# A helical minibinder against a 10 kDa chaperonin

The target is the 10 kDa chaperonin from Fusobacteriales.

Target sequence: MLKPMGDRVLVIQLDYETKTKSGIILNDTTKTEITKAKVVETSNDKENIKKDDIVYFSKYKGEVIKYDEKEYMLVEIKDILAKEQK

The starting binder has 94 residues: SEPLPGETPEERDERDYRYYLRMLVQRMNDFREARARFRAFVREHGADPNSPEYRELRDQYQAAGRNALRSLGIAMEKFPEEFQEARREMEALQ

Here is the predicted structure of the unmutated complex.
Amino acid sequence: MLKPMGDRVLVIQLDYETKTKSGIILNDTTKTEITKAKVVETSNDKENIKKDDIVYFSKYKGEVIKYDEKEYMLVEIKDILAKEQK
Amino acid sequence: SEPLPGETPEERDERDYRYYLRMLVQRMNDFREARARFRAFVREHGADPNSPEYRELRDQYQAAGRNALRSLGIAMEKFPEEFQEARREMEALQ
Repeated sequence: MLKPMGDRVLVIQLDYETKTKSGIILNDTTKTEITKAKVVETSNDKENIKKDDIVYFSKYKGEVIKYDEKEYMLVEIKDILAKEQK
Repeated sequence: SEPLPGETPEERDERDYRYYLRMLVQRMNDFREARARFRAFVREHGADPNSPEYRELRDQYQAAGRNALRSLGIAMEKFPEEFQEARREMEALQ
């Protein structure tokens, strides 16, 4: 597994769902400025960000990287705008 | 990618192709969008490296361009012939 360094997280972008259980469309198809992603690995535990957390960041702040035939993104922890709480 | 249960090699390649195409299209759209914003700003306000807004739009344009090029490289590694048109289009955007 690829280990991020220097206060970074390795994430995989999540697809937006276009409908809820009730059929309501949540995703605006025009454009988004925010990427939703799942944390695959962390460089450290800063900001209490852990593996499997769901995080949000500006789409321009993720750096695309290939690993094991998939696209991941490296994101500096300082650029994470929000994470989901459980 | 790992094969799914009952999946033929041809079905796996088609799934991989659609995955890479979907990712590349998204990155190229982001690049076109950032390029358009940057060019519109420069047309209206000029190219001033001391302007924070100019620098932000330039940085977004450059970041989107790098990501689109990376996604193209990933796609072409497995499907070099299938993504030649996308490569030519990327060259035109730069």

The target's site combines strand residues, including Gln13, Glu63 to Lys66 and Glu71, with nearby loops and a helical segment carrying Lys59 and Tyr60. Two binder helices lie against this highly charged surface. All structures and binding effects described here are computed, not measured. Each variant is made from the working design, the best one so far.

## Helix 1 and its neighbours

Introduced into the binder, p.Ala34Val gives a lower predicted affinity. Alanine and valine both rest against target Tyr60, and binder Tyr19 gains packing on target Glu71. The contacts do not explain the loss, though branched valine generally suits helices less well.

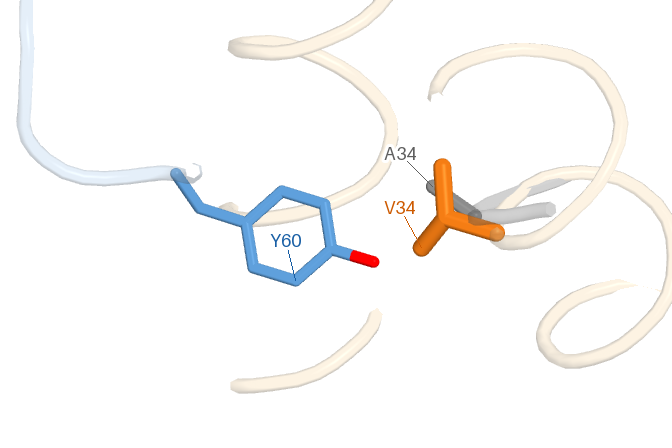
Binder p.Ala34Val beside target Tyr60, with the old side chain gray, the new one orange and target residues blue. These views use one predicted model apiece and draw its polar contacts as dashes; only those that persist from model to model count as bonds in the text.

Under p.Tyr20Ser + p.Arg27Lys + p.Gly65Met, the interface is expected to become far weaker. No reliable bound arrangement emerges. Originally, binder Tyr20 hydrogen-bonds to target Glu69, binder Arg27 links target Gln13, Val64 and Glu71, and binder Gly65 has no steady contact. Serine's short reach or lysine's poorer hydrogen bonding could matter, but neither is isolated.

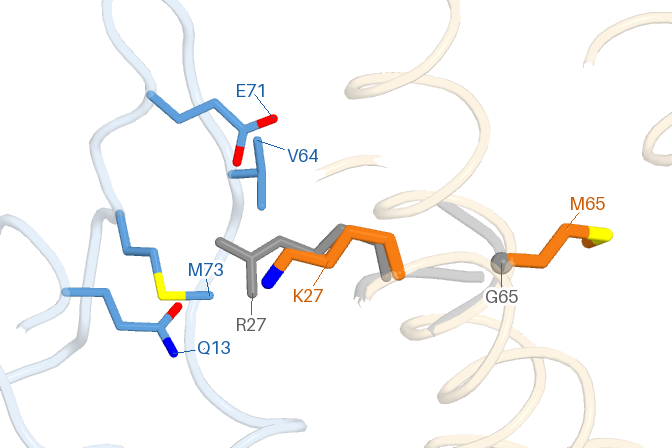
Binder p.Arg27Lys + p.Gly65Met overlaid on the earlier pose, near target Gln13, Val64, Glu71 and Met73.

The p.Arg27Trp + p.Asp30Glu + p.Ala34Gln variant is predicted to associate far less readily than the working design. Its placement is uncertain. Tryptophan cannot reproduce binder Arg27's salt bridge to target Glu71, and the longer residues at 30 and 34 may fit poorly against target Lys59 and Tyr60.

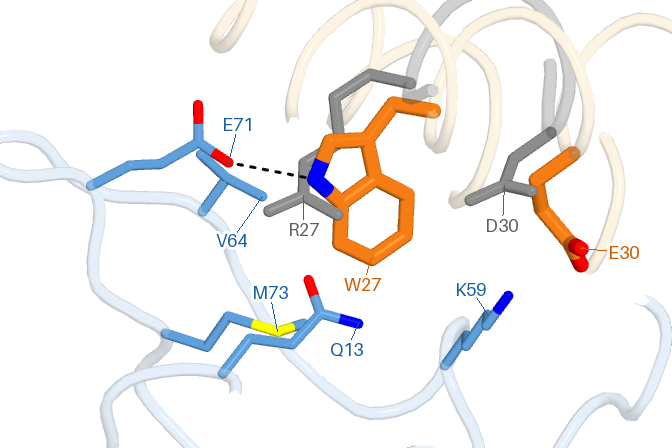
Binder p.Arg27Trp + p.Asp30Glu with target Gln13, Lys59, Val64 and Glu71.

For this binder, p.Tyr20Gln + p.Gln26Met + p.Glu77Arg greatly hinders predicted binding. The complex cannot be modelled with confidence. Methionine gives up binder Gln26's hydrogen bond to target Gln13, arginine reverses the charge paired with target Lys66, and glutamine may not reach target Glu69. Any of these could contribute.

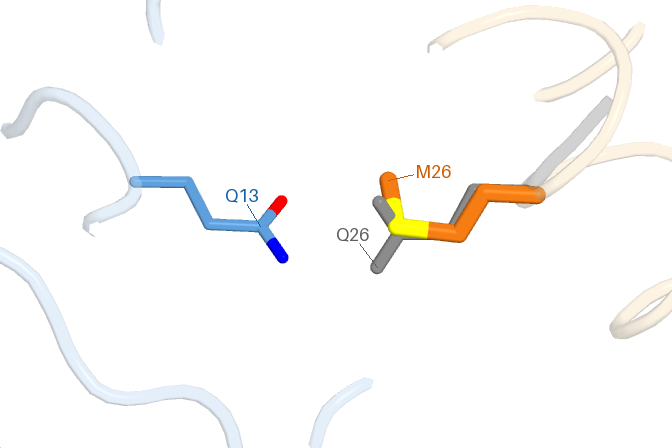
Binder p.Gln26Met overlaid on the earlier pose beside target Gln13.

## Around target Glu63 and Val64

With p.Arg70Lys, the prediction is that the binder holds the target far worse. On helix 2, binder Arg70 forms a salt bridge with target Glu63 and leans on target Val64, whereas the lysine variant finds no dependable pose. Positive charge alone seems insufficient in this background.

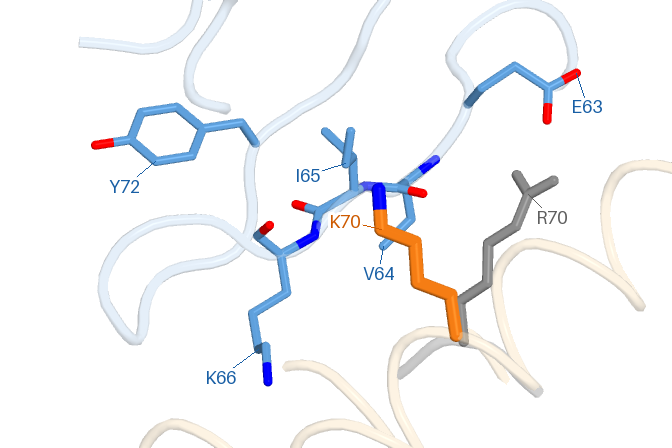
Binder p.Arg70Lys overlaid on the earlier pose, along target Glu63 to Lys66.

Relative to the working design, p.Arg70Glu makes the computed interaction far weaker. Its contacts are unresolved. Glutamate would plausibly repel target Glu63, although the lysine result suggests that losing arginine's shape also matters here.

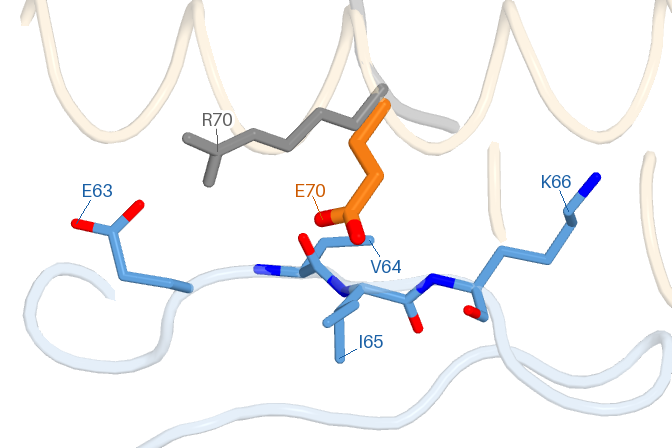
Binder p.Arg70Glu overlaid on the earlier pose, along target Glu63 to Lys66.

Introducing p.Asn67Tyr severely compromises predicted affinity. Binder Asn67, on helix 2, hydrogen-bonds to the backbone of target Gly62 and Val64. Tyrosine yields no convincing pose, perhaps because its large ring cannot replace a compact amide so close to the target backbone.

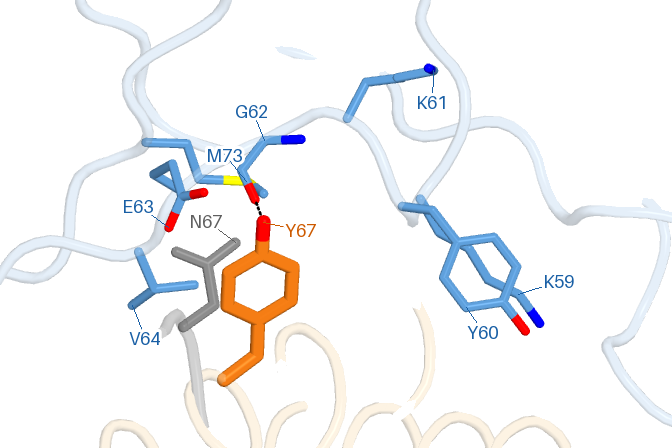
Binder p.Asn67Tyr among target Lys59 to Val64 and Met73.

Under p.Arg27His + p.Ala34Leu + p.Arg70Tyr, the modelled interface becomes much weaker. No trustworthy arrangement remains. The arginines paired with target Glu71 and Glu63 both disappear while bulk is added beside target Tyr60, so the causes cannot be separated.

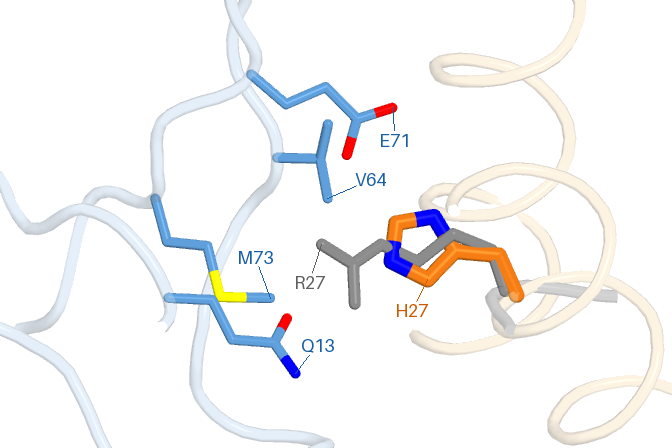
Binder p.Arg27His overlaid on the earlier pose, near target Gln13, Val64 and Glu71.

The p.Asn67Leu variant is expected to associate less readily than the working design. Leucine touches target Tyr60, Glu63 and Val64 but lacks the amide that bonds to the backbone. Binder Ala34 leaves target Tyr60, and binder Arg70 trades its bridge to target Glu63 for a backbone bond to Val64. New packing, including binder Met23 against target Gln13, apparently fails to compensate.

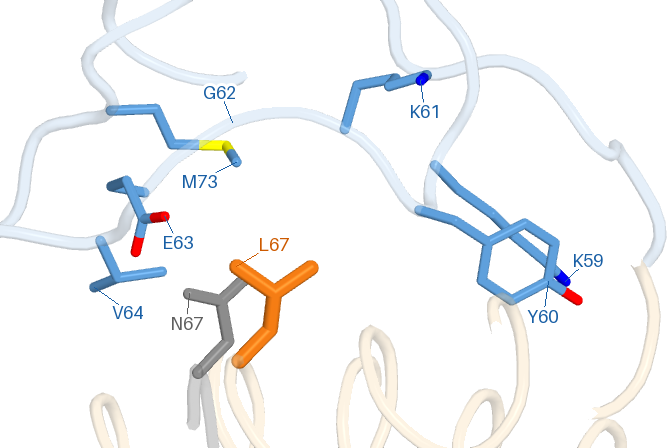
Binder p.Asn67Leu with target Tyr60, Gly62, Glu63 and Val64.

## Facing target Gln13, Tyr16 and Lys66

For this binder, still the starting sequence, p.Gln26Glu strongly hinders computed binding. The helix 1 amide that hydrogen-bonds to target Gln13 becomes an acid, and the pose becomes unreliable. Extra negative charge may be hard to accommodate in this background.

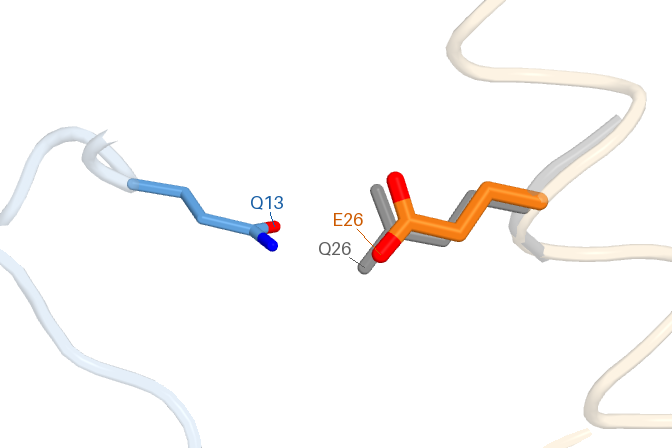
Binder p.Gln26Glu overlaid on the earlier pose beside target Gln13.

With p.Ile74Trp, the prediction is that the binder holds the target better. Isoleucine on helix 2 contacts target Lys66 and Glu71; tryptophan keeps both and extends to target Val64 and Ile65. The broad indole probably covers the strand more completely. Binder Tyr20 gains a hydrogen bond to target Lys66 and loses one to the target Glu69 backbone, while binder Arg70 loses its packing against target Val64. This becomes the working design.

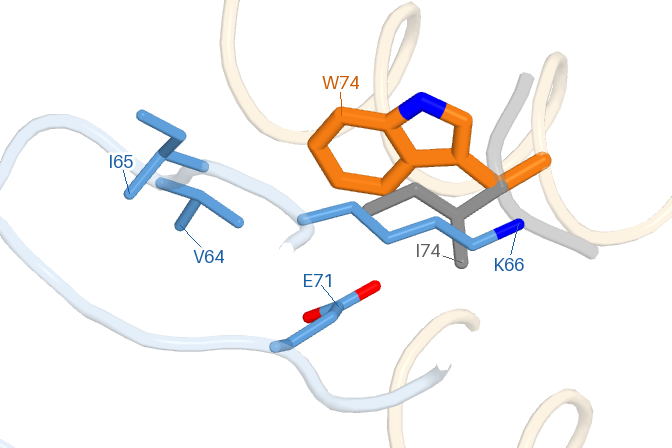
Binder p.Ile74Trp with target Val64, Ile65, Lys66 and Glu71.

Relative to this new working design, p.Gln26Glu makes the predicted interaction weaker. Binder Gln26 now only grazes target Gln13. Glutamate hydrogen-bonds to it and meets target Tyr16, but also approaches target Asp15. Repulsion between the acids may outweigh the added contacts in this setting.

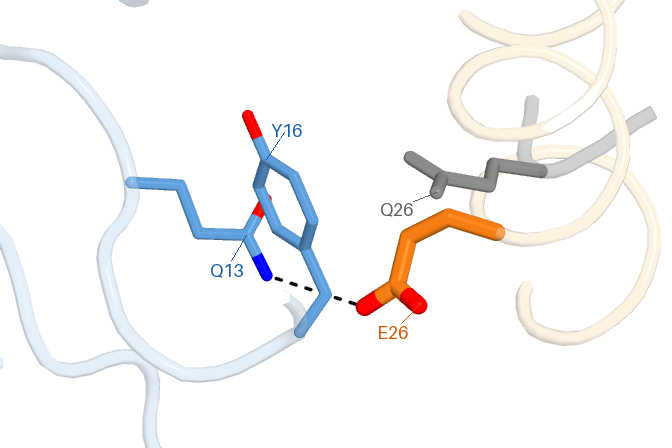
Binder p.Gln26Glu with target Gln13 and Tyr16.

Introduced together, p.Asp16Gln + p.Met23Asn + p.Gln26Glu give an improved predicted affinity. Binder Asn23 keeps methionine's contact with target Glu71 and adds a hydrogen bond to target Tyr16, which binder Arg27 now also bonds. Binder Glu26 again engages target Gln13 and Tyr16, while binder position 16 has no steady contact before or after. Binder Arg70 regains its packing on target Val64, though binder Tyr20 loses its bond to target Lys66 and binder Lys78 loses a salt bridge to target Glu69.

Since Glu26 alone is unfavourable, its companions appear to make the difference, perhaps by securing target Tyr16 or offsetting the added charge. Neither is tested alone. All three mutations are carried forward.

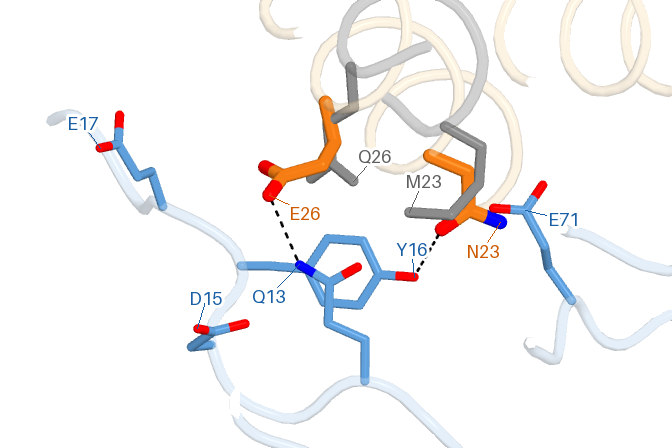
Binder p.Met23Asn + p.Gln26Glu with target Gln13, Asp15, Tyr16 and Glu71.

Under p.Arg27Ala, the interface is predicted to become far weaker. Binder Arg27 hydrogen-bonds to target Gln13 and Tyr16, lies against target Val64 and pairs with target Glu71. Alanine leaves no credible pose, suggesting that this long, charged side chain ties the site together.

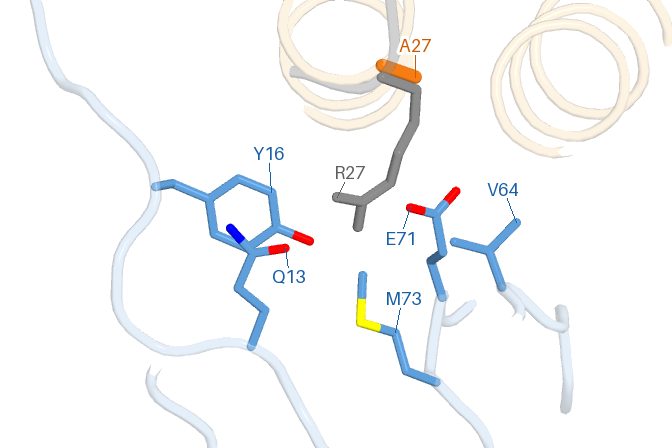
Binder p.Arg27Ala overlaid on the earlier pose, near target Gln13, Tyr16, Val64 and Glu71.

## The flanks at target Glu69 and Tyr60

The p.Tyr20Trp variant is predicted to associate more readily than the working design. On helix 1, tyrosine's hydrogen bond to target Glu69 gives way to packing across target Lys66, Glu69 and Glu71. The carbon stems of these charged residues probably offer a good surface for a larger ring. Binder Asp30 also gains a salt bridge to target Lys31. The mutation joins the working design.

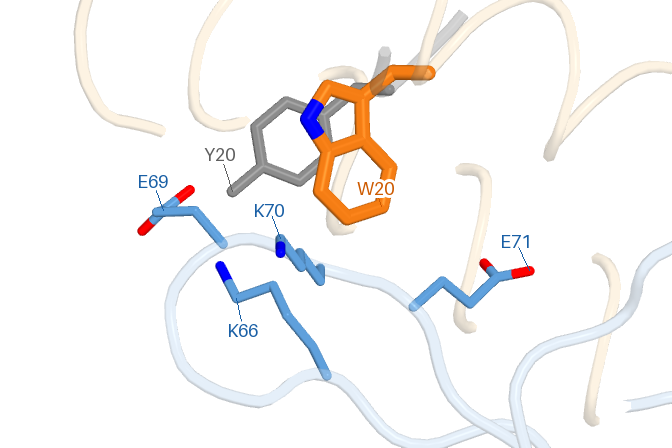
Binder p.Tyr20Trp with target Lys66, Glu69, Lys70 and Glu71.

For this binder, p.Glu14Leu + p.Gln60Phe + p.Arg70Lys is roughly neutral for predicted binding. Binder position 14 makes no steady contact either way, and Phe60, like glutamine, rests on target Tyr60. Binder Lys70 keeps the salt bridge to target Glu63 and the backbone bond to target Val64. Binder Asp30 loses its bridge to target Lys31, and binder Arg37 its hydrogen bond to target Tyr60. Lysine may be tolerated now because the interface is better anchored, or because a companion mutation compensates. The working design is unchanged.

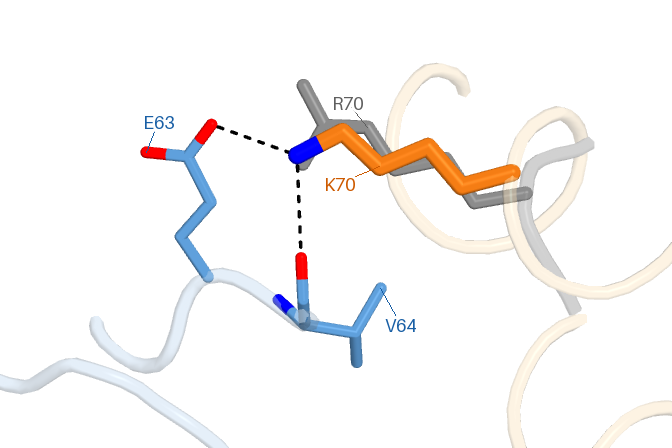
Binder p.Arg70Lys with target Glu63 and Val64.

## The whole interface

The best design carries p.Asp16Gln + p.Tyr20Trp + p.Met23Asn + p.Gln26Glu + p.Ile74Trp and is predicted to bind far better than the start.

Final sequence: SEPLPGETPEERDERQYRYWLRNLVERMNDFREARARFRAFVREHGADPNSPEYRELRDQYQAAGRNALRSLGWAMEKFPEEFQEARREMEALQ

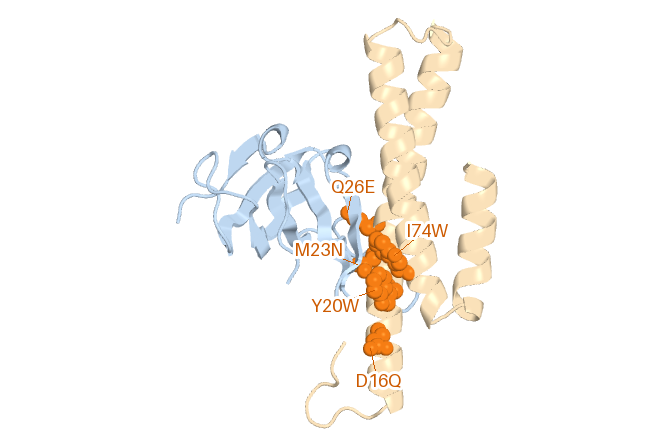
The final complex, with the target pale blue, the binder pale orange and side chains that differ from the start as orange spheres.

The predictions favor a polar centre flanked by broad aromatic rings. Tryptophans at binder positions 20 and 74 each help, covering the surface around target Lys66 and Glu71. At the centre, binder Arg27 links target Gln13, Tyr16, Val64 and Glu71, while the small amide of binder Asn67 bonds to the target backbone. Binder position 70 suits a positive residue opposite target Glu63, with arginine the safer choice. Binder Asn23 and Glu26 engage target Tyr16, but are supported only as a set with binder Gln16. Binder Asp30 and Glu77 retain salt bridges to target lysines, though neither is varied alone.

The predictions disfavor removing binder Arg27, placing leucine or tyrosine at 67, reversing the charge at 70, enlarging Ala34 to valine, and introducing Glu26 by itself.